Q: The target is a DUF971 domain-containing protein from Planctomycetia: MNEDVYPVGLERVDETTVRVQWSDGEEQTLTGEALRNHCPCATCREKRSAPPPDPLELPIVGDSPAVSARAIVSMRPVGNYAYQVTFGDGHDTGIFTFELLRSLKQP

The starting minibinder is: SPPPKRYIARAYNPDGELALQVEAEEGDIQPTKMIFGPDSEAFEDADIYNFEGITAEEIVEAVRRTAEENGFTFELEVEEIN

Co-folded model of the target and the binder:
Amino acid sequence: MNEDVYPVGLERVDETTVRVQWSDGEEQTLTGEALRNHCPCATCREKRSAPPPDPLELPIVGDSPAVSARAIVSMRPVGNYAYQVTFGDGHDTGIFTFELLRSLKQP
Amino acid sequence: SPPPKRYIARAYNPDGELALQVEAEEGDIQPTKMIFGPDSEAFEDADIYNFEGITAEEIVEAVRRTAEENGFTFELEVEEIN
């Protein structure tokens, strides 16, 4: 199979949901929550790998992030291999390669 | 009141191939669908990937302007949504 699978379509379904049409004919639905939780930027990777934060240092998040914080505000293509995603909380440092995006797909 | 409109903007590269099609609807949700073809990277910097604070008409104008700047042909289809 061709290793170079790339988007041939992108649809914003609602505030937190996009749908990608891939060159191999697959359709994938992605949510802002799934993207944000798997953001590959160095800061997010370090947070996922780090020990739990010192309680004195970190604001307490008592509930799940608001839906608006997980909004997908923009998805800008980066070269022929990735999207840069901006979220409703202002986080914009994640470069999501097409390979990474496809790895979030359930079989 | 008049029904909302759906815009279908198409940009063709100099070889006549469809480089980009953007479908945008007026409305609260503002669904946007993009179809990418050859030379669609010409639109990488166009203001069409920002889903908040942009109207369907602004998306269409961004496609038109970018197509013109790159020597592409632009076509627009307008439909009423029932």

A: All the structures and outcomes that follow are model predictions, and none has been checked by experiment.

Q: The first variant makes three binder substitutions: Met34Asp, Phe51Gln and Glu52Asp. Met34, in strand 3, pairs its backbone with target Leu10 and rests against it. In a loop, Phe51 touches target Arg12 and Ile72 through Met75, while Glu52 meets Val73 near the like-charged Glu15. What happens?

A: The combination is predicted to be severely damaging, and no reliable complex emerges. Making two hydrophobic contact residues polar is a plausible cause. The starting design stays.

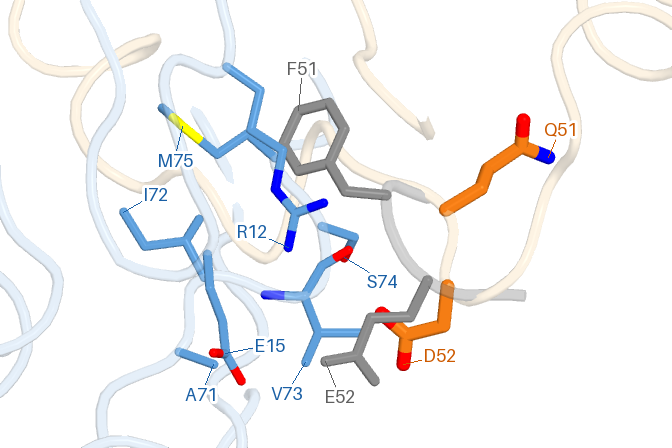
Phe51Gln and Glu52Asp on the earlier pose near target Arg12 and Val73, with old side chains gray, new ones orange and target residues blue. In every panel, a dashed line is a polar contact in that particular model; only those that persist from model to model count as bonds in the text.

Q: What about Lys33His, Ile35Leu and Phe36Met, all in strand 3? Lys33 lies against target Glu11, Ile35 grazes Val8 and Gly9, and Phe36 covers Pro7 through Leu10, hydrogen-bonding to Val8 by its backbone.

A: This is predicted to be very damaging, with no convincing placement of the binder. Flexible methionine may be a poor stand-in for a flat ring, though the three effects cannot be separated.

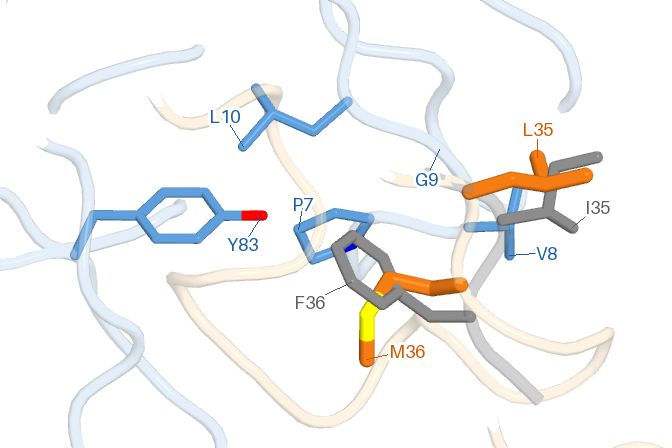
Phe36Met and Ile35Leu on the earlier pose, beside target Pro7 through Leu10.

Q: And Tyr49Trp? This loop tyrosine pairs its backbone with target Met75 and leans on Arg76 and Pro77.

A: It is predicted to be advantageous and becomes the best design so far. Tryptophan keeps those contacts and also packs against Met75, so its larger ring probably covers more of this partly hydrophobic surface. Binder Glu52 also no longer sits close to target Glu15.

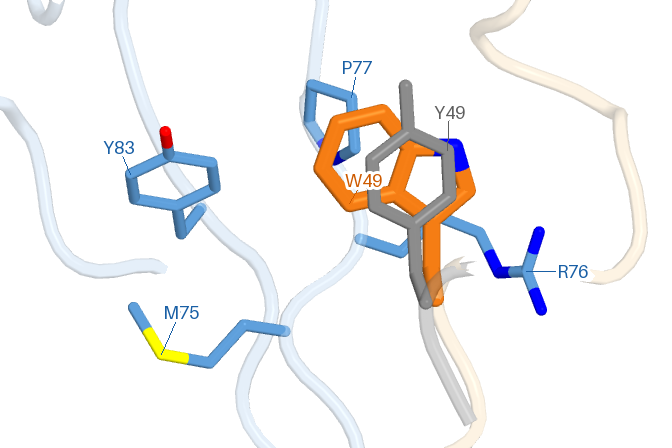
Tyr49Trp beside target Met75, Arg76 and Pro77.

Q: With Trp49 in place, what of Phe36Ile, Glu41Leu and Phe51Ile? The phenylalanines cover target Pro7 through Leu10, and Arg12 plus Ile72 through Met75, respectively. Glu41, in helix 1, brushes target Asn80.

A: These are predicted to be damaging and are dropped. Leu41 gains packing on target Gly79 and Asn80, but Ile36 packs against only Val8 and Leu10, and Ile51 only Arg12 and Val73. Both keep their backbone pairing, which suggests that lost ring coverage is the cost.

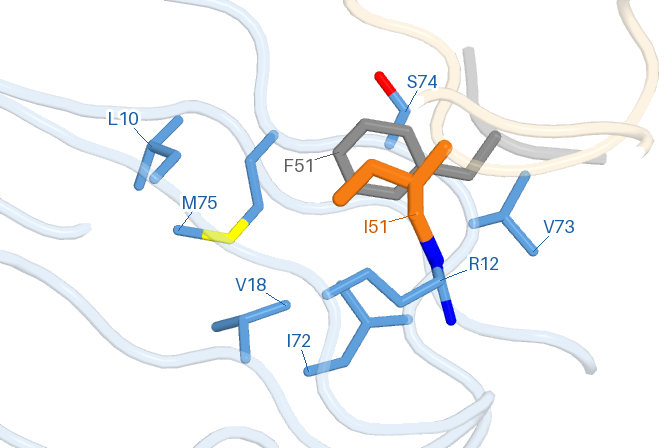
Phe51Ile near target Arg12 and Ile72 through Met75.

Q: How do Thr32Ile and Glu44Phe fare? Thr32, in strand 3, pairs its backbone with target Arg12, and Glu44, in helix 1, touches target Pro77.

A: The pair is predicted to be advantageous, giving a new best design so far. Ile32 adds packing against target Arg12, while Phe44 stays on Pro77. Binder Ile29 and Gln30 gain backbone hydrogen bonds to Arg12, and Trp49 reaches target Leu10, although Met34 and Phe51 lose some packing. Isoleucine suits a strand and may support arginine's hydrocarbon stem, but neither substitution is seen alone.

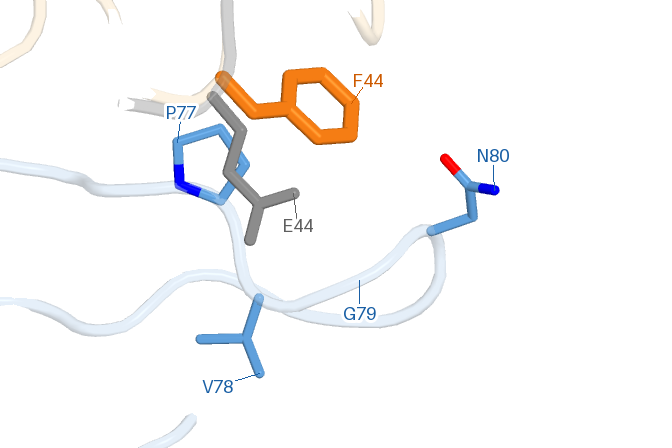
Glu44Phe beside target Pro77, Gly79 and Asn80.

Q: Building on that, what does Ile35Thr do? Ile35 only skims target Val8 and Gly9.

A: It is predicted to be tolerated, without a gain, so Ile35 stays. Threonine makes the same faint contacts, and its similar branching probably suits the strand equally well.

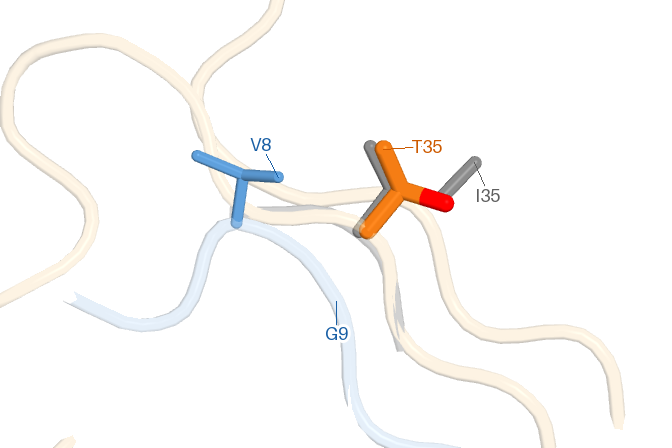
Ile35Thr beside target Val8 and Gly9.

Q: And Phe36Asn, at the ring spanning target Pro7 through Leu10?

A: This one substitution is predicted to be severely damaging. Asparagine keeps the backbone bond to target Val8 but none of the packing, and binder Ile29 and Gln30 lose their bonds to target Arg12. Backbone pairing appears insufficient here without the ring.

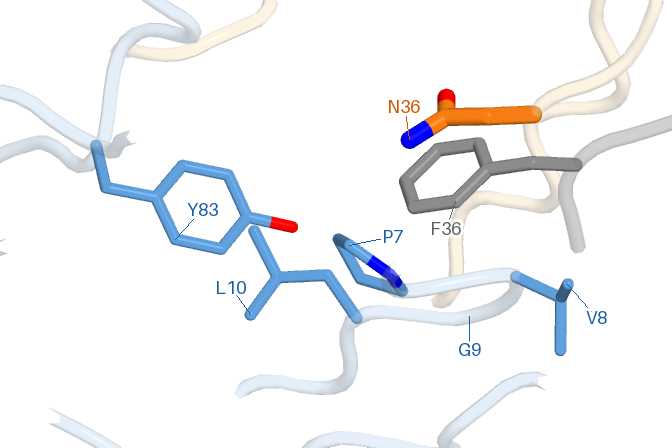
Phe36Asn beside target Pro7 through Leu10 and Tyr83.

Q: What about Met34Leu, Trp49Leu and Glu52Tyr? Met34 pairs with target Leu10, and Trp49 touches Leu10 and Met75 through Pro77. Glu52 now forms a salt bridge with target Arg12 and pairs with Val73, with Glu15 close by again.

A: The set is predicted to be highly damaging, leaving the binding mode uncertain. Leucine probably cannot cover what tryptophan does, but the other substitutions may contribute.

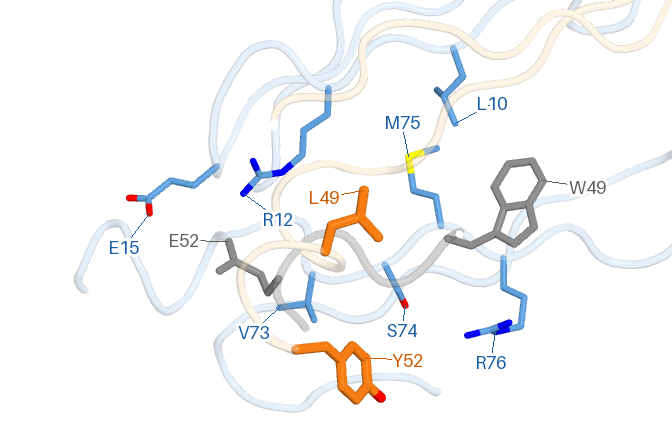
Glu52Tyr and Trp49Leu on the earlier pose, near target Arg12 and Val73 through Arg76.

Q: Suppose Ile35Thr comes with Phe44Ala. Ile35 grazes target Val8 and Gly9, and Phe44 rests on target Pro77.

A: Together they are predicted to be tolerated, and the best design so far is unchanged. Thr35 remains peripheral and Ala44 hardly reaches Pro77. The ring at 44 seems dispensable, which points indirectly to Ile32 for the earlier gain.

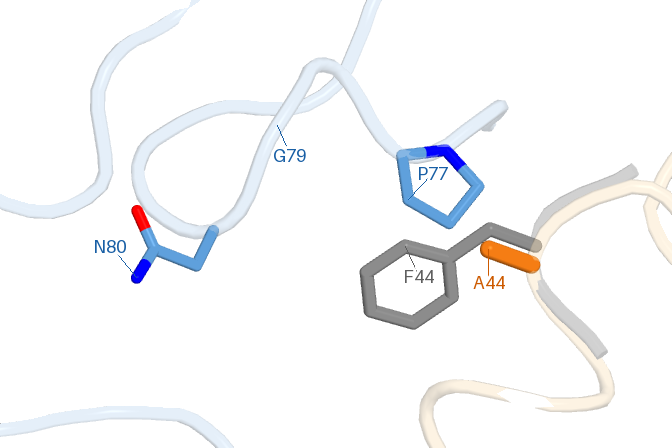
Phe44Ala near target Pro77, Gly79 and Asn80.

Q: How about Ile32Trp with Met34Leu? Their backbones pair with target Arg12 and Leu10, respectively, and Ile32 also packs against Arg12.

A: The prediction is that they are very damaging. Both pairings survive, but Trp32 does not pack on Arg12, binder Ile29 loses its bond to that arginine, and binder Glu52 unpairs from target Val73. Tryptophan may be too bulky here, though Leu34 could share the blame.

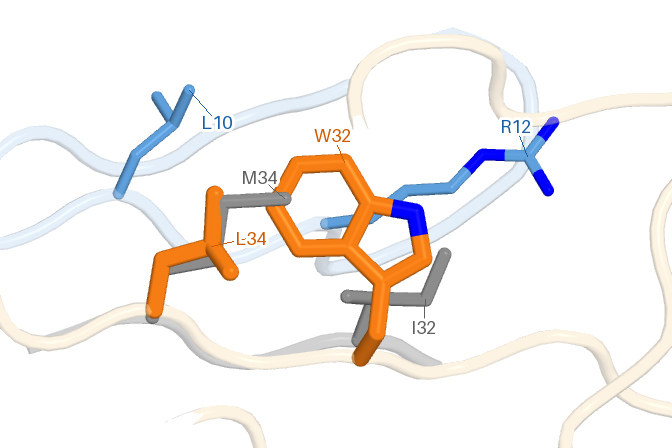
Ile32Trp and Met34Leu beside target Leu10 and Arg12.

Q: And Phe44Ala with Glu52Arg? Phe44 lies on target Pro77, while Glu52 contacts Val73 and sits between the opposite charges of target Arg12 and Glu15.

A: This variant is predicted to be tolerated, with no real change, and is not kept. Ala44 touches Pro77, and Arg52 retains the Val73 contacts. Losing both a salt bridge and a repulsion may roughly cancel out.

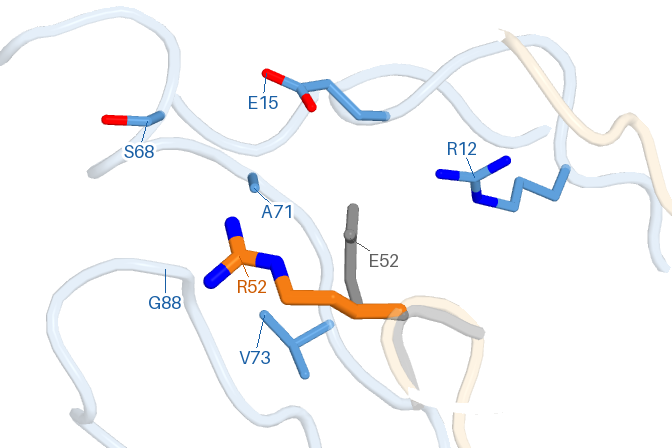
Glu52Arg near target Arg12, Glu15 and Val73.

Q: What about Gln30Ser and Phe36Tyr? Gln30, in a loop, bonds through its backbone to target Arg12, and Phe36 covers target Pro7 through Leu10.

A: They are predicted to be strongly damaging. Tyr36 forms a hydrogen bond with target Tyr83 but loses Pro7. Ser30 barely meets target Arg12, and binder Ile29 loses its bond there. The added hydroxyl may displace the ring, or serine may loosen the loop.

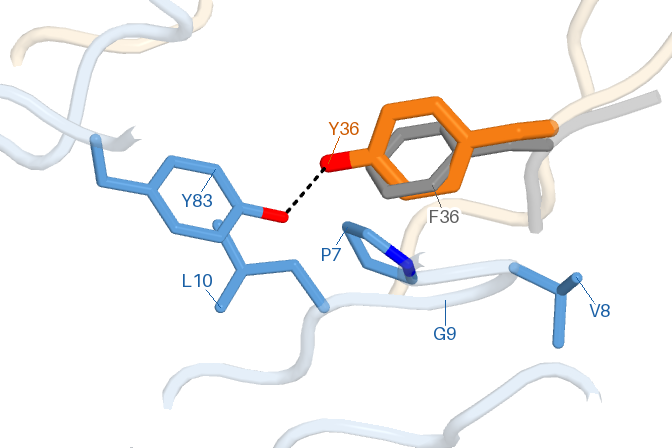
Phe36Tyr beside target Pro7 through Leu10 and Tyr83.

Q: And Lys33Phe alone? Lys33 lies along target Glu11.

A: That is predicted to be damaging. Phenylalanine still touches Glu11, but binder Ile29 and Gln30 lose their bonds to target Arg12, and Ile32 its packing there. A flexible, positive side chain probably suits the acidic neighbor better, even without a modelled salt bridge.

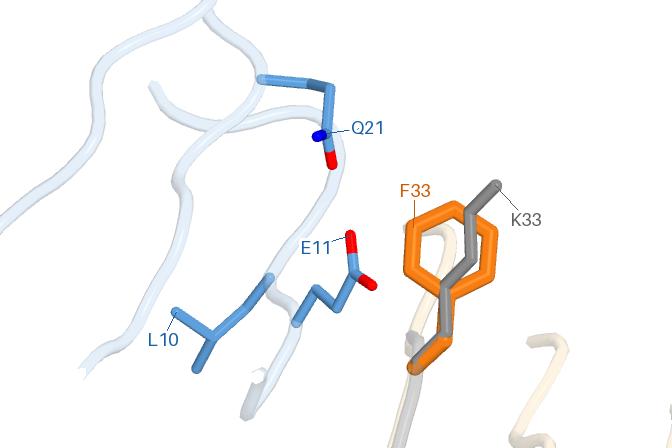
Lys33Phe near target Leu10, Glu11 and Gln21.

Q: What comes of Phe36Ala with Asn50Lys? Phe36 spans target Pro7 through Leu10, whereas the loop residue Asn50 just brushes target Val73 and Ser74.

A: The pair is predicted to be severely damaging, and the binder finds no dependable position. Removing the ring is the likelier cause, given the result for Phe36Asn.

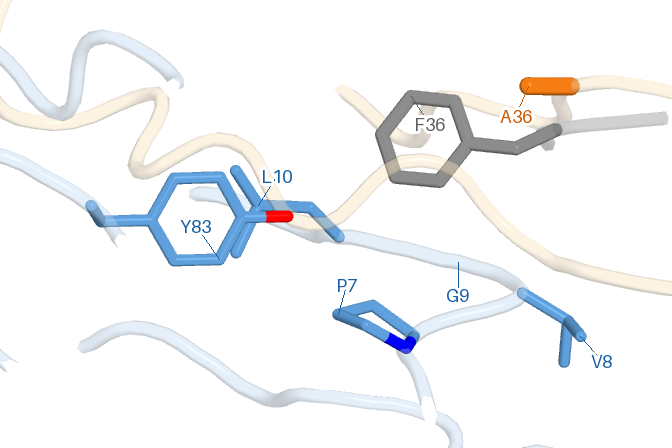
Phe36Ala on the earlier pose, beside target Pro7 through Leu10.

Q: And Ile32Leu with Phe36His? Ile32 packs against target Arg12, and Phe36 against Pro7 through Leu10.

A: These are predicted to be highly damaging. Leu32 keeps only its backbone pairing, His36 packs against just target Val8 and Gly9, and binder Ile29 and Gln30 lose their bonds to target Arg12. Histidine may be too small and polar, and leucine is generally less suited to strands than isoleucine.

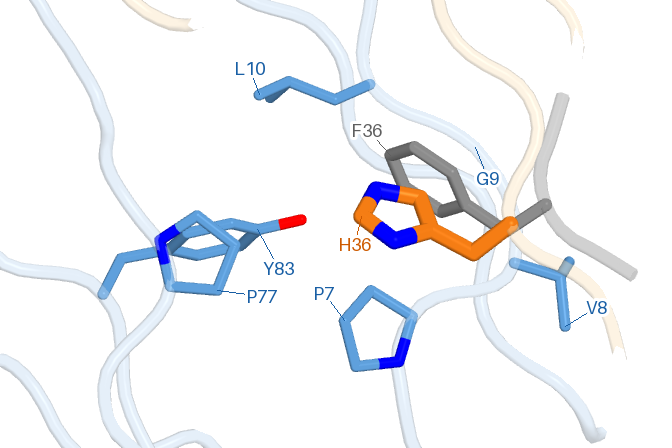
Phe36His beside target Pro7 through Leu10 and Tyr83.

Q: What of Pro31Ser, Met34Gln and Phe36Ile? Pro31, in a loop, skims target Arg12 and Val13. Met34 and Phe36 pair with target Leu10 and Val8, with the ring covering Pro7 through Leu10.

A: All together, they are predicted to be very damaging. Both backbone pairings disappear: Gln34 merely rests on target Leu10, and Ile36 grazes Pro7 and Tyr83. Ser31 makes only faint contacts. The binder's strand seems to slip from its partner.

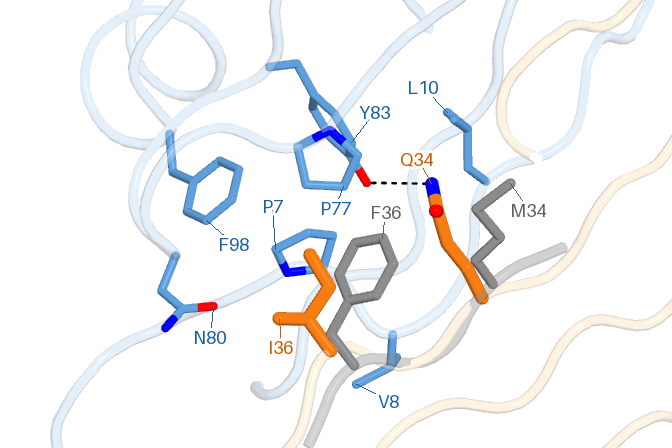
Phe36Ile and Met34Gln near target Pro7, Leu10 and Tyr83, with the old binder laid onto the new pose.

Q: How do Met34Phe, Phe36Trp and Trp49Ser fare? Met34 pairs with target Leu10, Phe36 covers Pro7 through Leu10, and Trp49 touches Leu10 and Met75 through Pro77.

A: This variant is predicted to be severely damaging. Phe34 gains packing on target Leu10, but Trp36 misses Pro7, and Ser49 offers only hydrogen bonds to Ser74 and Met75. Those additions apparently cannot make up for the lost aromatic packing.

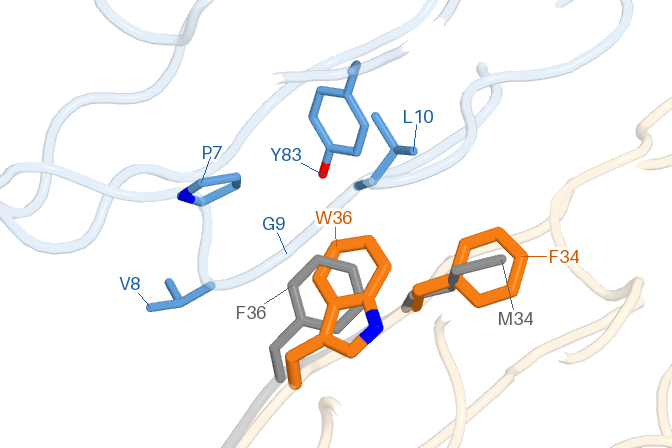
Phe36Trp and Met34Phe beside target Pro7 through Leu10.

Q: What about Gln30Leu, Ile35Thr and Glu52Arg? Gln30's backbone bonds to target Arg12, and Ile35 grazes Val8 and Gly9. Glu52 bridges to target Arg12 and pairs with Val73, close to Glu15.

A: The three are predicted to be advantageous and become the best design so far. Leu30 keeps the backbone bond, and Thr35 stays marginal. Arg52 still touches target Val73 but loses the pairing, the salt bridge and the repulsion. Binder Asn50 and Phe51 gain packing on target Ser74, while Phe51 leaves Met75. Thr35 and Arg52 each appear in neutral variants, so Leu30 or the combination may be responsible, but the contacts do not clearly explain the gain.

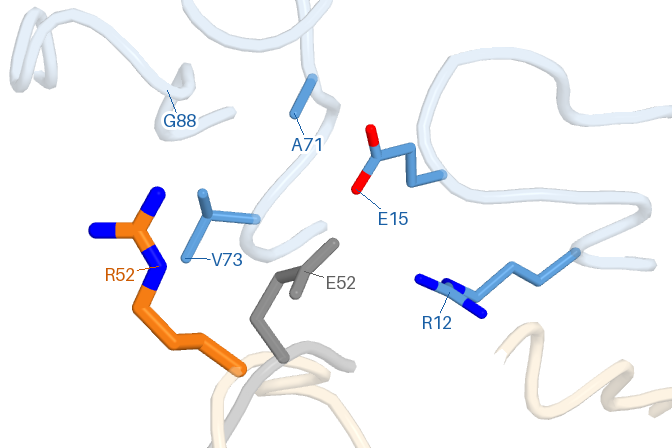
Glu52Arg near target Arg12, Glu15 and Val73.

Q: On that design, what does Phe44Ala do? Phe44 still rests on target Pro77.

A: It is predicted to be tolerated, with no improvement, so Phe44 stays. Alanine only brushes target Arg76 and Pro77, again suggesting that this helix contact contributes little.

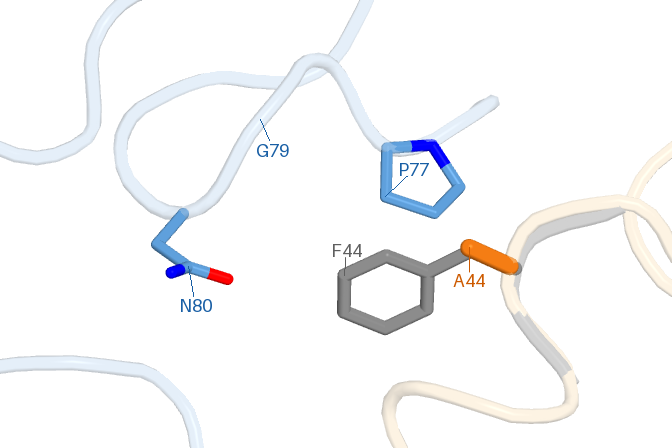
Phe44Ala near target Pro77, Gly79 and Asn80.

Q: Which design is best overall?

A: The one carrying Gln30Leu, Thr32Ile, Ile35Thr, Glu44Phe, Tyr49Trp and Glu52Arg. It is predicted to be far better than the start, with a confidently modelled interface.

Its sequence is: SPPPKRYIARAYNPDGELALQVEAEEGDILPIKMTFGPDSEAFFDADIWNFRGITAEEIVEAVRRTAEENGFTFELEVEEIN

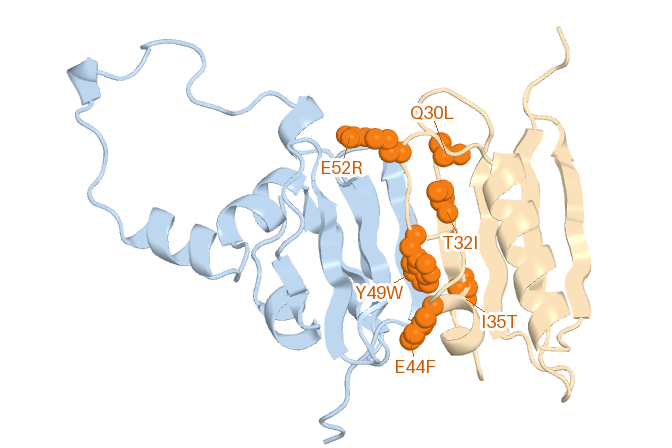
The final complex, with the target pale blue, the binder pale orange and side chains that differ from the start as orange spheres.

Q: What does this target want from a binder?

A: The predictions favor backbone pairing along two target strands, reinforced by hydrophobic side chains. Binder residues 32, 34 and 36 pair with target Arg12, Leu10 and Val8, while 49 and 51 pair with target Met75 and Val73.

On the binder, they favor phenylalanine at 36, covering target Pro7 through Leu10, and tryptophan at 49, spanning target Leu10 and Met75 through Pro77. Ile32 and Phe51 against target Arg12, Lys33 beside target Glu11, and Met34 also look worth keeping, although positions 32, 34 and 51 only change in combinations. Backbone bonds from binder residues 29 and 30 to target Arg12 accompany the better designs. There is more freedom at 35, which accepts isoleucine or threonine, at 44, which accepts phenylalanine or alanine, and apparently at 52, which accepts either charge.

The predictions argue against shrinking the rings at 36, 49 or 51, trading their packing for polar contacts, or placing bulky aromatics at 32 or 33. Even tyrosine and tryptophan at 36 appear only in much poorer variants, so the fit of the ring seems to matter as well as its aromatic character.